# Fitting a minibinder to ribosomal protein eL30

This site on the large ribosomal subunit protein eL30, from Pentapetalae, posed a mixed chemical problem. A binder had to cover aromatic rings, pair with a loop's polar backbone and accommodate positive charges nearby.

Target sequence: MVAAKKTKKTHESINSRLALVMKSGKFTLGYKTVLESLRSNKGKLIIIANNCPPLRKSEIEYYAMLAKVGVHHYNGNNVDLGTACGKYFRVCCLSIIDAGDSDIIKSIPGDH

Starting binder, 88 residues: SDEDEDPNAPITVEQYAELAQKTGEAIMKGIRLAKRKGDRRAYRLLRRMLRTVRSIFVDDFESNEGKRLLYRLKRRARRMLARGLSLN

Predicted complex (target, then binder):
């Protein structure tokens, strides 16, 4: 195994990591449930689409800061994020409660 | 187990999201069948229906209008599948 890169899965995209959360983990989709996850200290990582309404984005960021939970600004709109989650509807934001088999919480540094 | 949600019962945001997802799944089954059969008119209709589901924004569910739309789309897709497609 080459030590110069991440272990065996060196260039897994955020979309692949999200798909694994959707299969093996726990999450909630949508603004209201994201806020509830932060208030209850269940959310571990927040992902926000690039077209999330600004007031909602600011509120999510504020609650995430209070809860000391990281926020990732997804490089796609709410259609793209919904597709990445395996959903046929738009997803403006989501909260990962349990990453399951995914390393998404530890591996979201903004690296391309 | 539950086959369908009651269209008149109150639902949560999570149940609304699940309805949207199940509706999209039914439409995709129709799209795959239409593609296999070369049923171009059914394919185009189902693609349009899928775009409607993809326009749903579950965060702001506050009325029954979106719920009724999703039930109508799901029923239509299922009827098209049961009949082996054609426009309906």
């Amino acid at each position: 195994m080459v030590a110069a890169k991440k272990t065996k899965k060196t260039h897994e995209s955020i979309n692949s990591r999200l798909a694994l959360v959707m299969k093996s983990g726990k999450f909630t989709l949508g603004y209201k449930t994201v806020l509830e996850s932060l208030r209850s200290n269940k959310g571990k990582l927040i992902i926000i689409a690039n077209n999330c309404p600004p007031l909602r984005k600011s509120e999510i960021e504020y609650y995430a800061m209070l809860a000391k939970v990281g926020v990732h600004h997804y490089n796609g709109n709410n259609v793209d994020l919904g597709t990445a989650c395996g959903k046929y509807f738009r997803v403006c934001c989501l909260s990962i409660i349990d990453a399951g088999d995914s390393d998404i919480i530890k591996s979201i540094p903004g690296d391309h | 187990s539950d086959e369908d949600e009651d269209p008149n019962a109150p639902i949560t945001v999570e149940q609304y999201a699940e309805l949207a997802q199940k509706t999209g799944e039914a439409i995709m089954k129709g799209i795959r069948l239409a593609k296999r059969k070369g049923d171009r008119r059914a394919y185009r209709l189902l693609r349009r229906m899928l775009r409607t589901v993809r326009s749903i924004f579950v965060d702001d569910f506050e009325s029954n209008e979106g719920k009724r739309l999703l039930y109508r789309l799901k029923r239509r897709a299922r009827r098209m599948l049961a009949r082996g497609l054609s426009l309906n």

All structures were computed and each mutation's effect was inferred from them, so nothing here was measured.

Initially, the binder's first two helices gathered around target Tyr88 and Phe89, while the following loop ran past target Arg90 toward Tyr31 and Arg56. Each step mutated the baseline, meaning the best binder so far, and only improvements were carried forward.

## Polar contacts and the binder loop

Step 1 made p.Gln21Ser + p.Arg54Ile + p.Asp60Asn. Binder Gln21 had hydrogen-bonded to the backbone of target Gly86 and Tyr88, Arg54 to target Thr83 and Arg90, and Asp60 had paired with target Arg56. The bottom line was far poorer predicted binding. No reliable pose emerged, perhaps because several polar links were disturbed together.

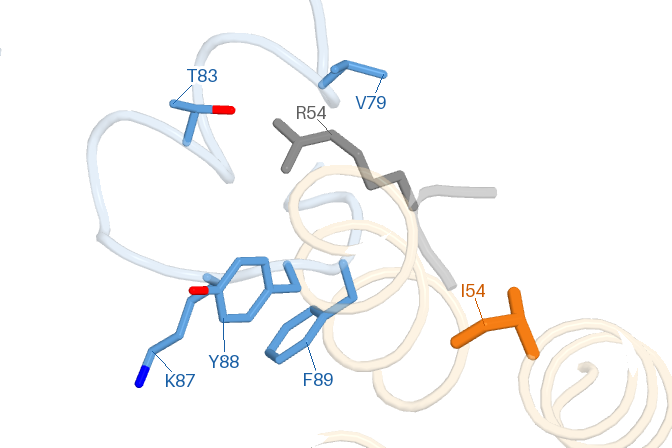
The variant's p.Arg54Ile is overlaid on the earlier pose, old side chain gray and new orange, with target residues including Thr83 and Tyr88 blue. Here and below, any dashes link polar atoms that lie close in one sampled model; the description keeps to bonds found in a majority of the models.

Step 2 tried p.Glu25Met + p.Asp59Asn + p.Asp60Lys. Binder Glu25 had rested on target Tyr88, and both aspartates had formed salt bridges with target Arg56. In this binder, the mutations sharply reduced predicted binding. The complex could not be placed with confidence, and trading two acids for an amide and a base plausibly turned attraction to that arginine into repulsion.

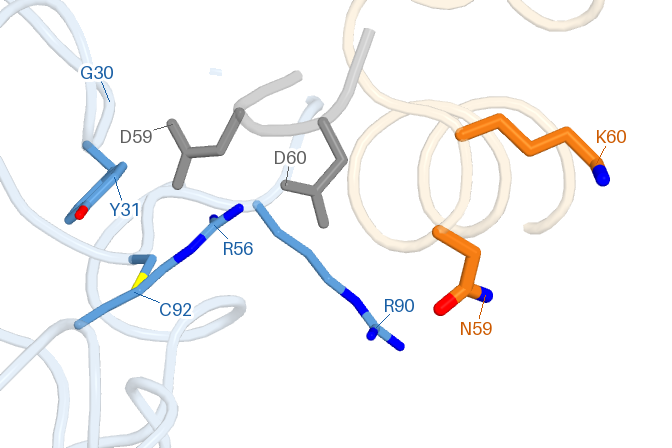
Mutations p.Asp59Asn + p.Asp60Lys are overlaid on the earlier pose near target Tyr31 and Arg56.

Step 3 introduced p.Ala20Met + p.Phe57Asp + p.Phe61Tyr. Binder Ala20 had touched target Phe89, Phe57 had touched target Cys92, and Phe61 had lacked a steady partner. With these mutations, the binder was predicted to hold the target far more firmly, and it became the baseline.

Met20 stayed on target Phe89, Asp57 hydrogen-bonded to target Asn78 and lay against Arg90, and Tyr61 grazed target Lys32. Binder Val58 gained a backbone hydrogen bond with target Arg90, while Asp60 lost its salt bridge. An acid probably suited these basic surroundings better than a phenyl ring, although no mutation was tested alone.

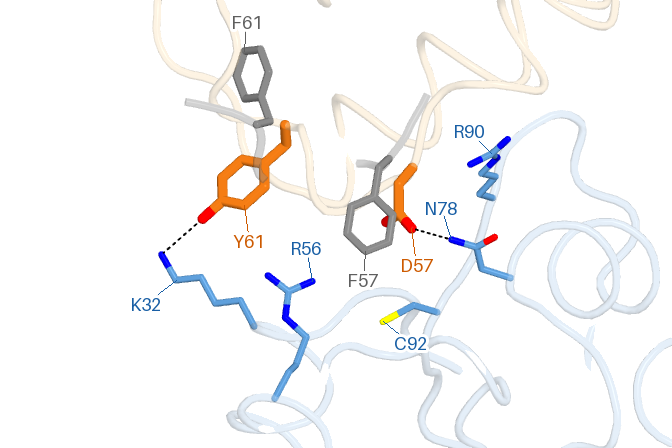
Mutations p.Phe57Asp + p.Phe61Tyr appear with target Lys32, Asn78, Arg90 and Cys92.

## The periphery and the helix-to-loop junction

Step 4 made p.Glu5Asp + p.Tyr16Phe, at binder positions without lasting target contact. Where these mutations were made, predicted affinity climbed, and both joined the baseline. Neither new residue engaged the target, so contacts did not explain the gain.

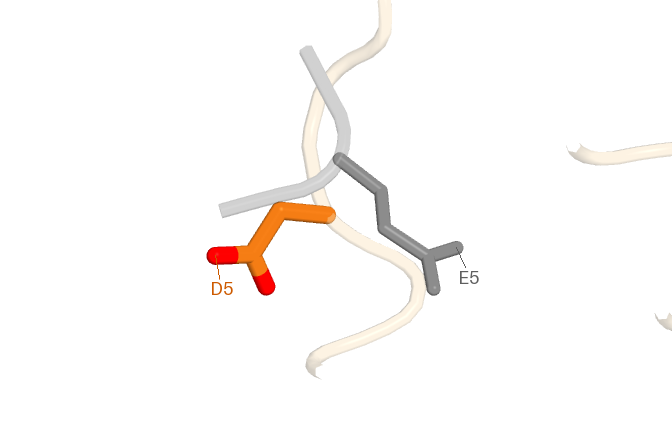
Mutation p.Glu5Asp is shown with no target residue close enough to draw.

Step 5 tried p.Glu14Asp + p.Arg54Leu. Binder Glu14 had brushed target Thr33, while Arg54 had hydrogen-bonded to target Thr83 and, through backbone, to Arg90. The net result was much poorer predicted binding. Leu54 kept the backbone bond and met target Phe89, but the Thr83 bond vanished and Asp14 had no partner. The binder loop gained polar contacts yet lost those from Ile56 to target Arg90 and Asp57 to target Asn78, suggesting that Arg54 had helped position it.

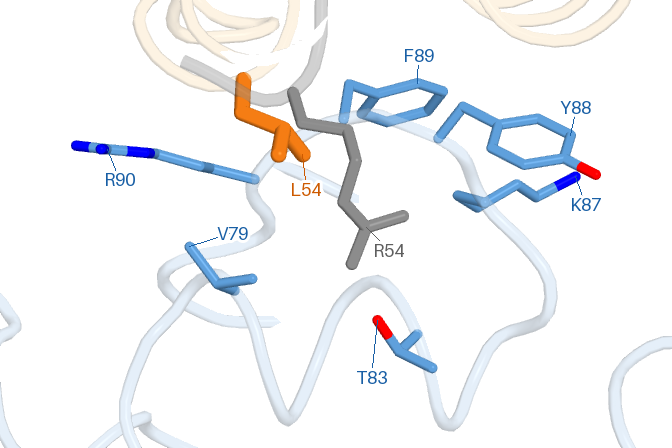
Mutation p.Arg54Leu appears among target Thr83, Tyr88, Phe89 and Arg90.

Step 6 combined p.Val53Trp + p.Ser55Ala + p.Asp59Val. Binder Val53 had grazed target Tyr88 and Phe89, and Ser55 target Arg90. Asp59 had bonded to the target's Tyr31 backbone and Arg56. In this binder, the combination greatly reduced modelled binding, leaving no dependable pose. Valine could supply neither of the aspartate's polar bonds, and tryptophan may have crowded the site.

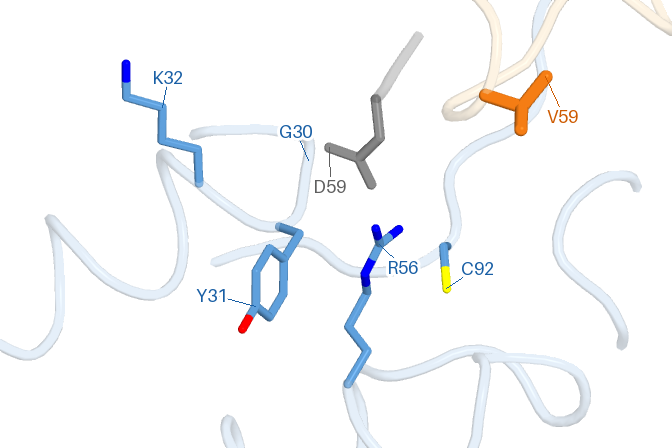
Mutation p.Asp59Val is overlaid on the earlier pose beside target Gly30, Tyr31 and Arg56.

Step 7 introduced p.Arg54Glu + p.Asp57Ile. These binder residues had hydrogen-bonded to target Thr83 and Asn78, respectively, and both had contacted target Arg90. With this pair, the binder was predicted to hold on far less firmly. Its placement became uncertain, possibly because reversing one charge and removing another disrupted both bonds.

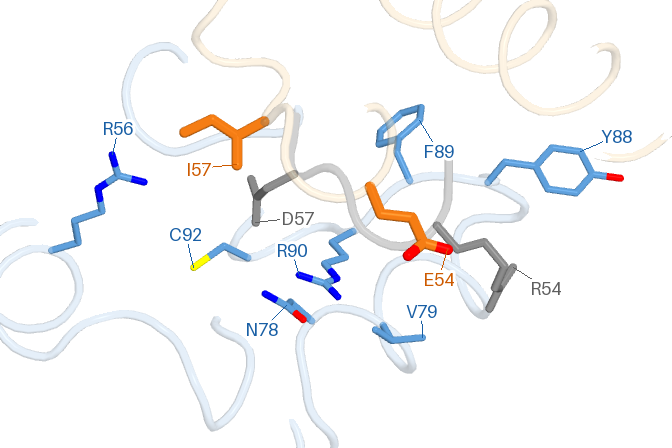
Mutations p.Arg54Glu + p.Asp57Ile appear with target Asn78, Tyr88 and Arg90.

Step 8 made p.Asn64Thr + p.Met80Arg in the binder's third helix, where neither residue had steadily touched the target. Computed affinity rose, and both mutations entered the baseline. The new residues also lacked target partners, leaving the gain unexplained by contacts.

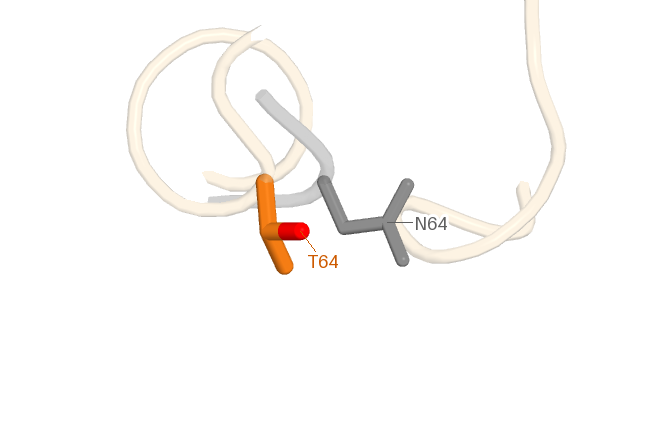
Mutation p.Asn64Thr is shown with no target residue in drawing range.

## Along the loop and around the target's tyrosine

Step 9 tried p.Ile56Val + p.Val58Ala + p.Tyr61Phe. Binder Ile56 and Val58 had paired backbone to backbone with target Arg90, Val58 had also nestled against target Leu29 and Phe89, and Tyr61 had skimmed target Lys32. The bottom line was far weaker predicted binding, without a trustworthy pose. Smaller side chains may have removed packing that held the backbone in register, though the change at 61 could also have contributed.

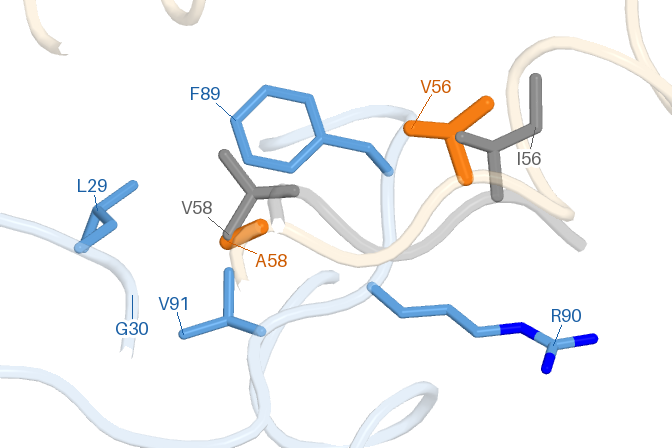
Mutations p.Ile56Val + p.Val58Ala appear beside target Leu29, Phe89 and Arg90.

Step 10 paired p.Glu25Asn + p.Tyr61Phe. Binder Glu25 had leaned on target Tyr88, and Tyr61 had just reached target Lys32. In this binder, the pair cut predicted binding steeply. Asn25 hydrogen-bonded to Tyr88 and Phe61 settled against Lys32, but binder Val53 lost its packing with Tyr88 and Asp57 its bond to target Asn78. The new contacts apparently did not repay those losses.

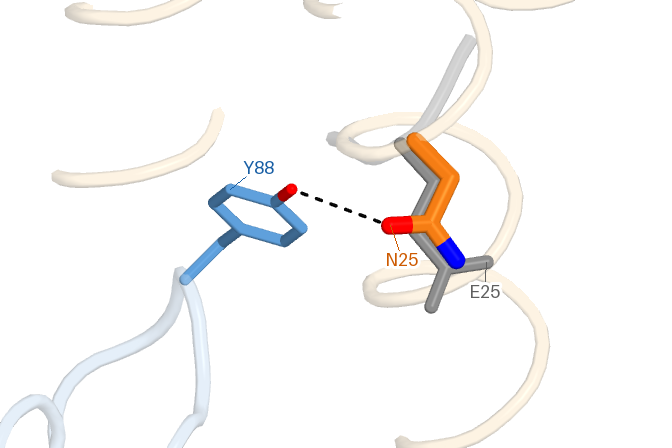
Mutation p.Glu25Asn is shown next to target Tyr88.

Step 11 made p.Glu14Asp + p.Tyr61Phe. Binder Glu14 had lightly touched target Thr28 and Thr33, as Tyr61 had target Lys32. With these mutations, the modelled binder held the target much less firmly. Asp14 had no steady contact and Phe61 rested on Lys32, small differences for so large a drop. Both mutations had appeared in earlier setbacks, but neither was isolated.

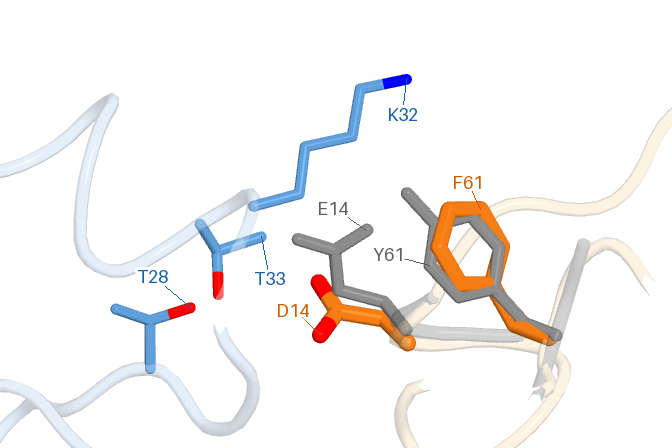
Mutations p.Glu14Asp + p.Tyr61Phe appear with target Thr28, Lys32 and Thr33.

Step 12 introduced p.Met28Tyr + p.Leu50Met + p.Val53Trp, at binder positions that had all pressed against target Tyr88. Where these mutations were made, predicted affinity plunged. Tyr28 and Met50 kept that contact, while Trp53 only grazed the ring. The added bulk probably fitted the space around it poorly.

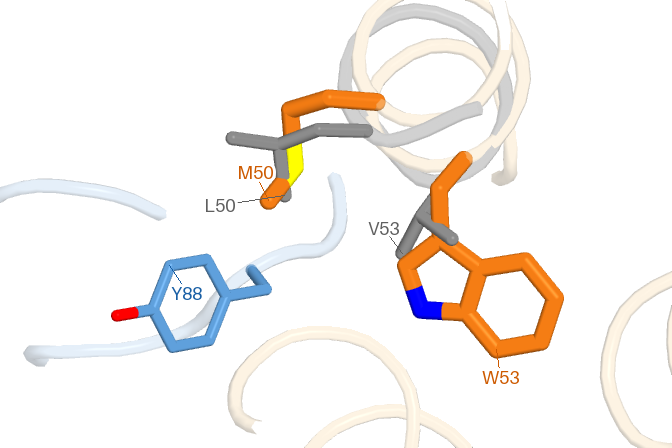
Mutations p.Leu50Met + p.Val53Trp are shown around target Tyr88.

## The rim near the target's lysine

Step 13 tried p.Ile56Leu + p.Glu62Arg. Binder Ile56 had shared a backbone hydrogen bond with target Arg90, and Glu62 a salt bridge with target Lys32. The upshot was far poorer computed binding. Leu56 kept its bond and binder Val13 gained packing against target Thr33, but Arg62 put a positive charge beside Lys32, making repulsion a likely contributor.

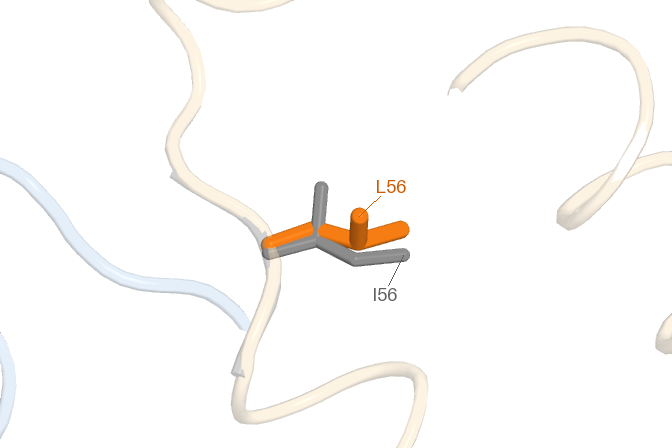
Mutation p.Ile56Leu is shown with no target residue near enough to draw.

Step 14 made p.Asp2Glu + p.Glu62Ser. Binder Asp2 had no regular partner, whereas Glu62 had paired with target Lys32. In this binder, the mutations reduced predicted binding. Neither new residue kept a target contact. The milder drop than in step 13 fitted the idea that losing an attraction costs less than reversing it, although the accompanying mutations differed.

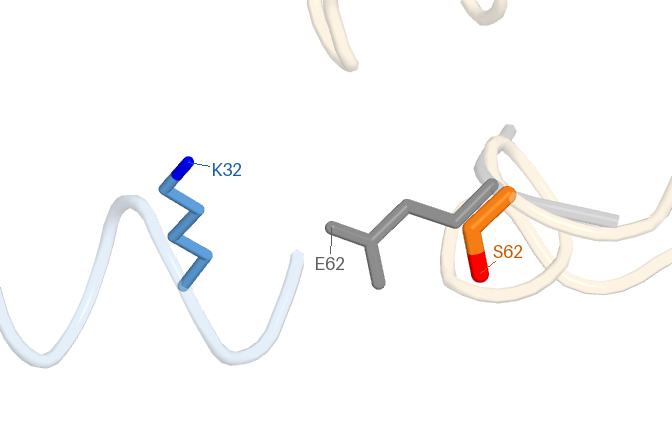
Mutation p.Glu62Ser appears near target Lys32.

## The first helix and its neighbors

Step 15 combined p.Glu25Phe + p.Asp57Asn. Binder Glu25 had lain against target Tyr88, and Asp57 had engaged target Asn78 and Arg90. With this pair, the binder was expected to grip less firmly. Phe25 scarcely reached Tyr88, and Asn57 stayed against Arg90 without bonding to Asn78. That bond may have needed the charged carboxylate, or a loop position influenced by residue 25.

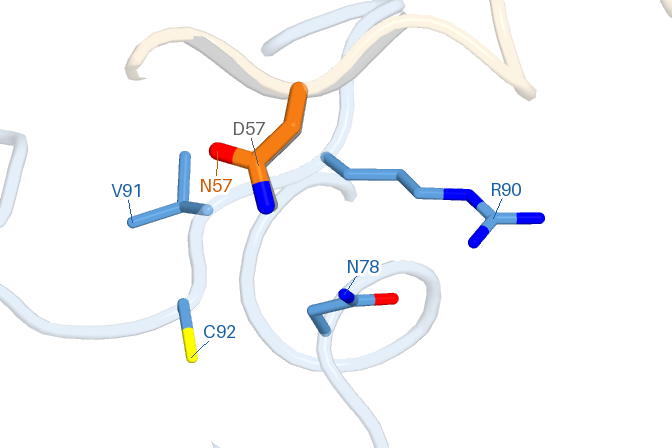
Mutation p.Asp57Asn appears with target Asn78, Arg90 and Cys92.

Step 16 introduced p.Val13Arg + p.Glu25Lys. Binder Val13 had brushed target Leu29 and Thr33, and Glu25 had contacted target Tyr88. Where these mutations were made, predicted affinity fell sharply. No convincing pose remained, possibly because added positive charge suited this basic target poorly.

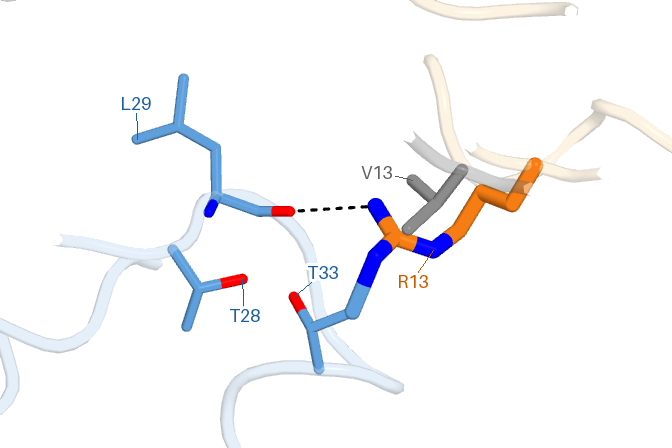
Mutation p.Val13Arg is shown near target Thr28, Leu29 and Thr33.

Step 17 tried p.Glu3Asp + p.Met20Leu. Binder Glu3 had lacked a stable contact, and Met20 had rested on target Phe89. On balance, predicted binding was essentially unaffected, and the baseline stood. Asp3 remained free and Leu20 still met Phe89, suggesting that either nonpolar side chain could serve.

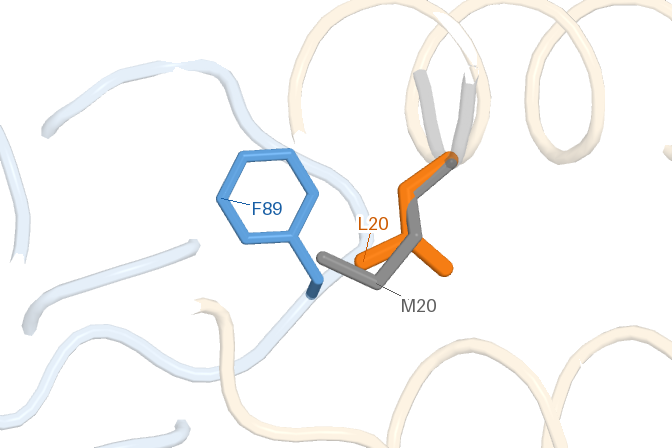
Mutation p.Met20Leu appears beside target Phe89.

## The interface as a whole

The best design came from step 8 and carried p.Glu5Asp + p.Tyr16Phe + p.Ala20Met + p.Phe57Asp + p.Phe61Tyr + p.Asn64Thr + p.Met80Arg. Its interface was confidently modelled, and its predicted binding far exceeded that of the start.

Final binder: SDEDDDPNAPITVEQFAELMQKTGEAIMKGIRLAKRKGDRRAYRLLRRMLRTVRSIDVDDYESTEGKRLLYRLKRRARRRLARGLSLN

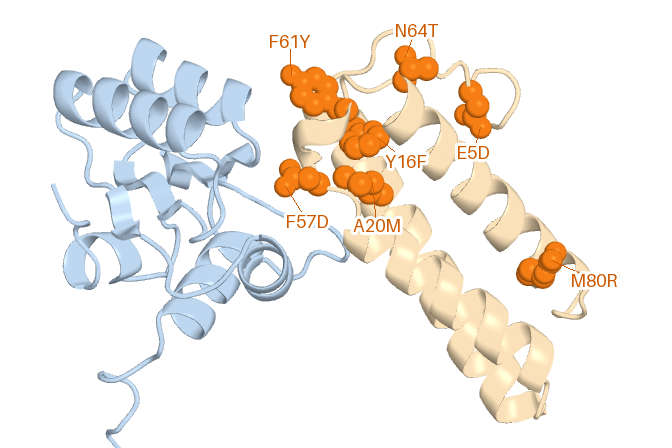
The final complex shows the target in pale blue and the binder in pale orange, with side chains changed from the start as orange spheres.

The predictions favored a close-fitting cover for the target's aromatic rings. Binder Ala17 and methionine or leucine at 20 met Phe89, while Gln21, Glu25, Met28, Leu50, Val53 and Arg54 surrounded Tyr88, with Gln21 also bonding to target backbone. In the binder loop, they favored branched Ile56 and Val58 paired with the backbone of target Arg90, plus acids at 57, 59 and 62 facing target Asn78, Arg56 and Lys32, respectively.

They disfavored variants with extra aromatic bulk around Tyr88, smaller side chains at 56 and 58, those acids neutralized, new positive charges at the interface, or replacements for binder Glu14, Glu25, Arg54 or Tyr61. Because mutations always came in groups, each single-position preference remained an inference.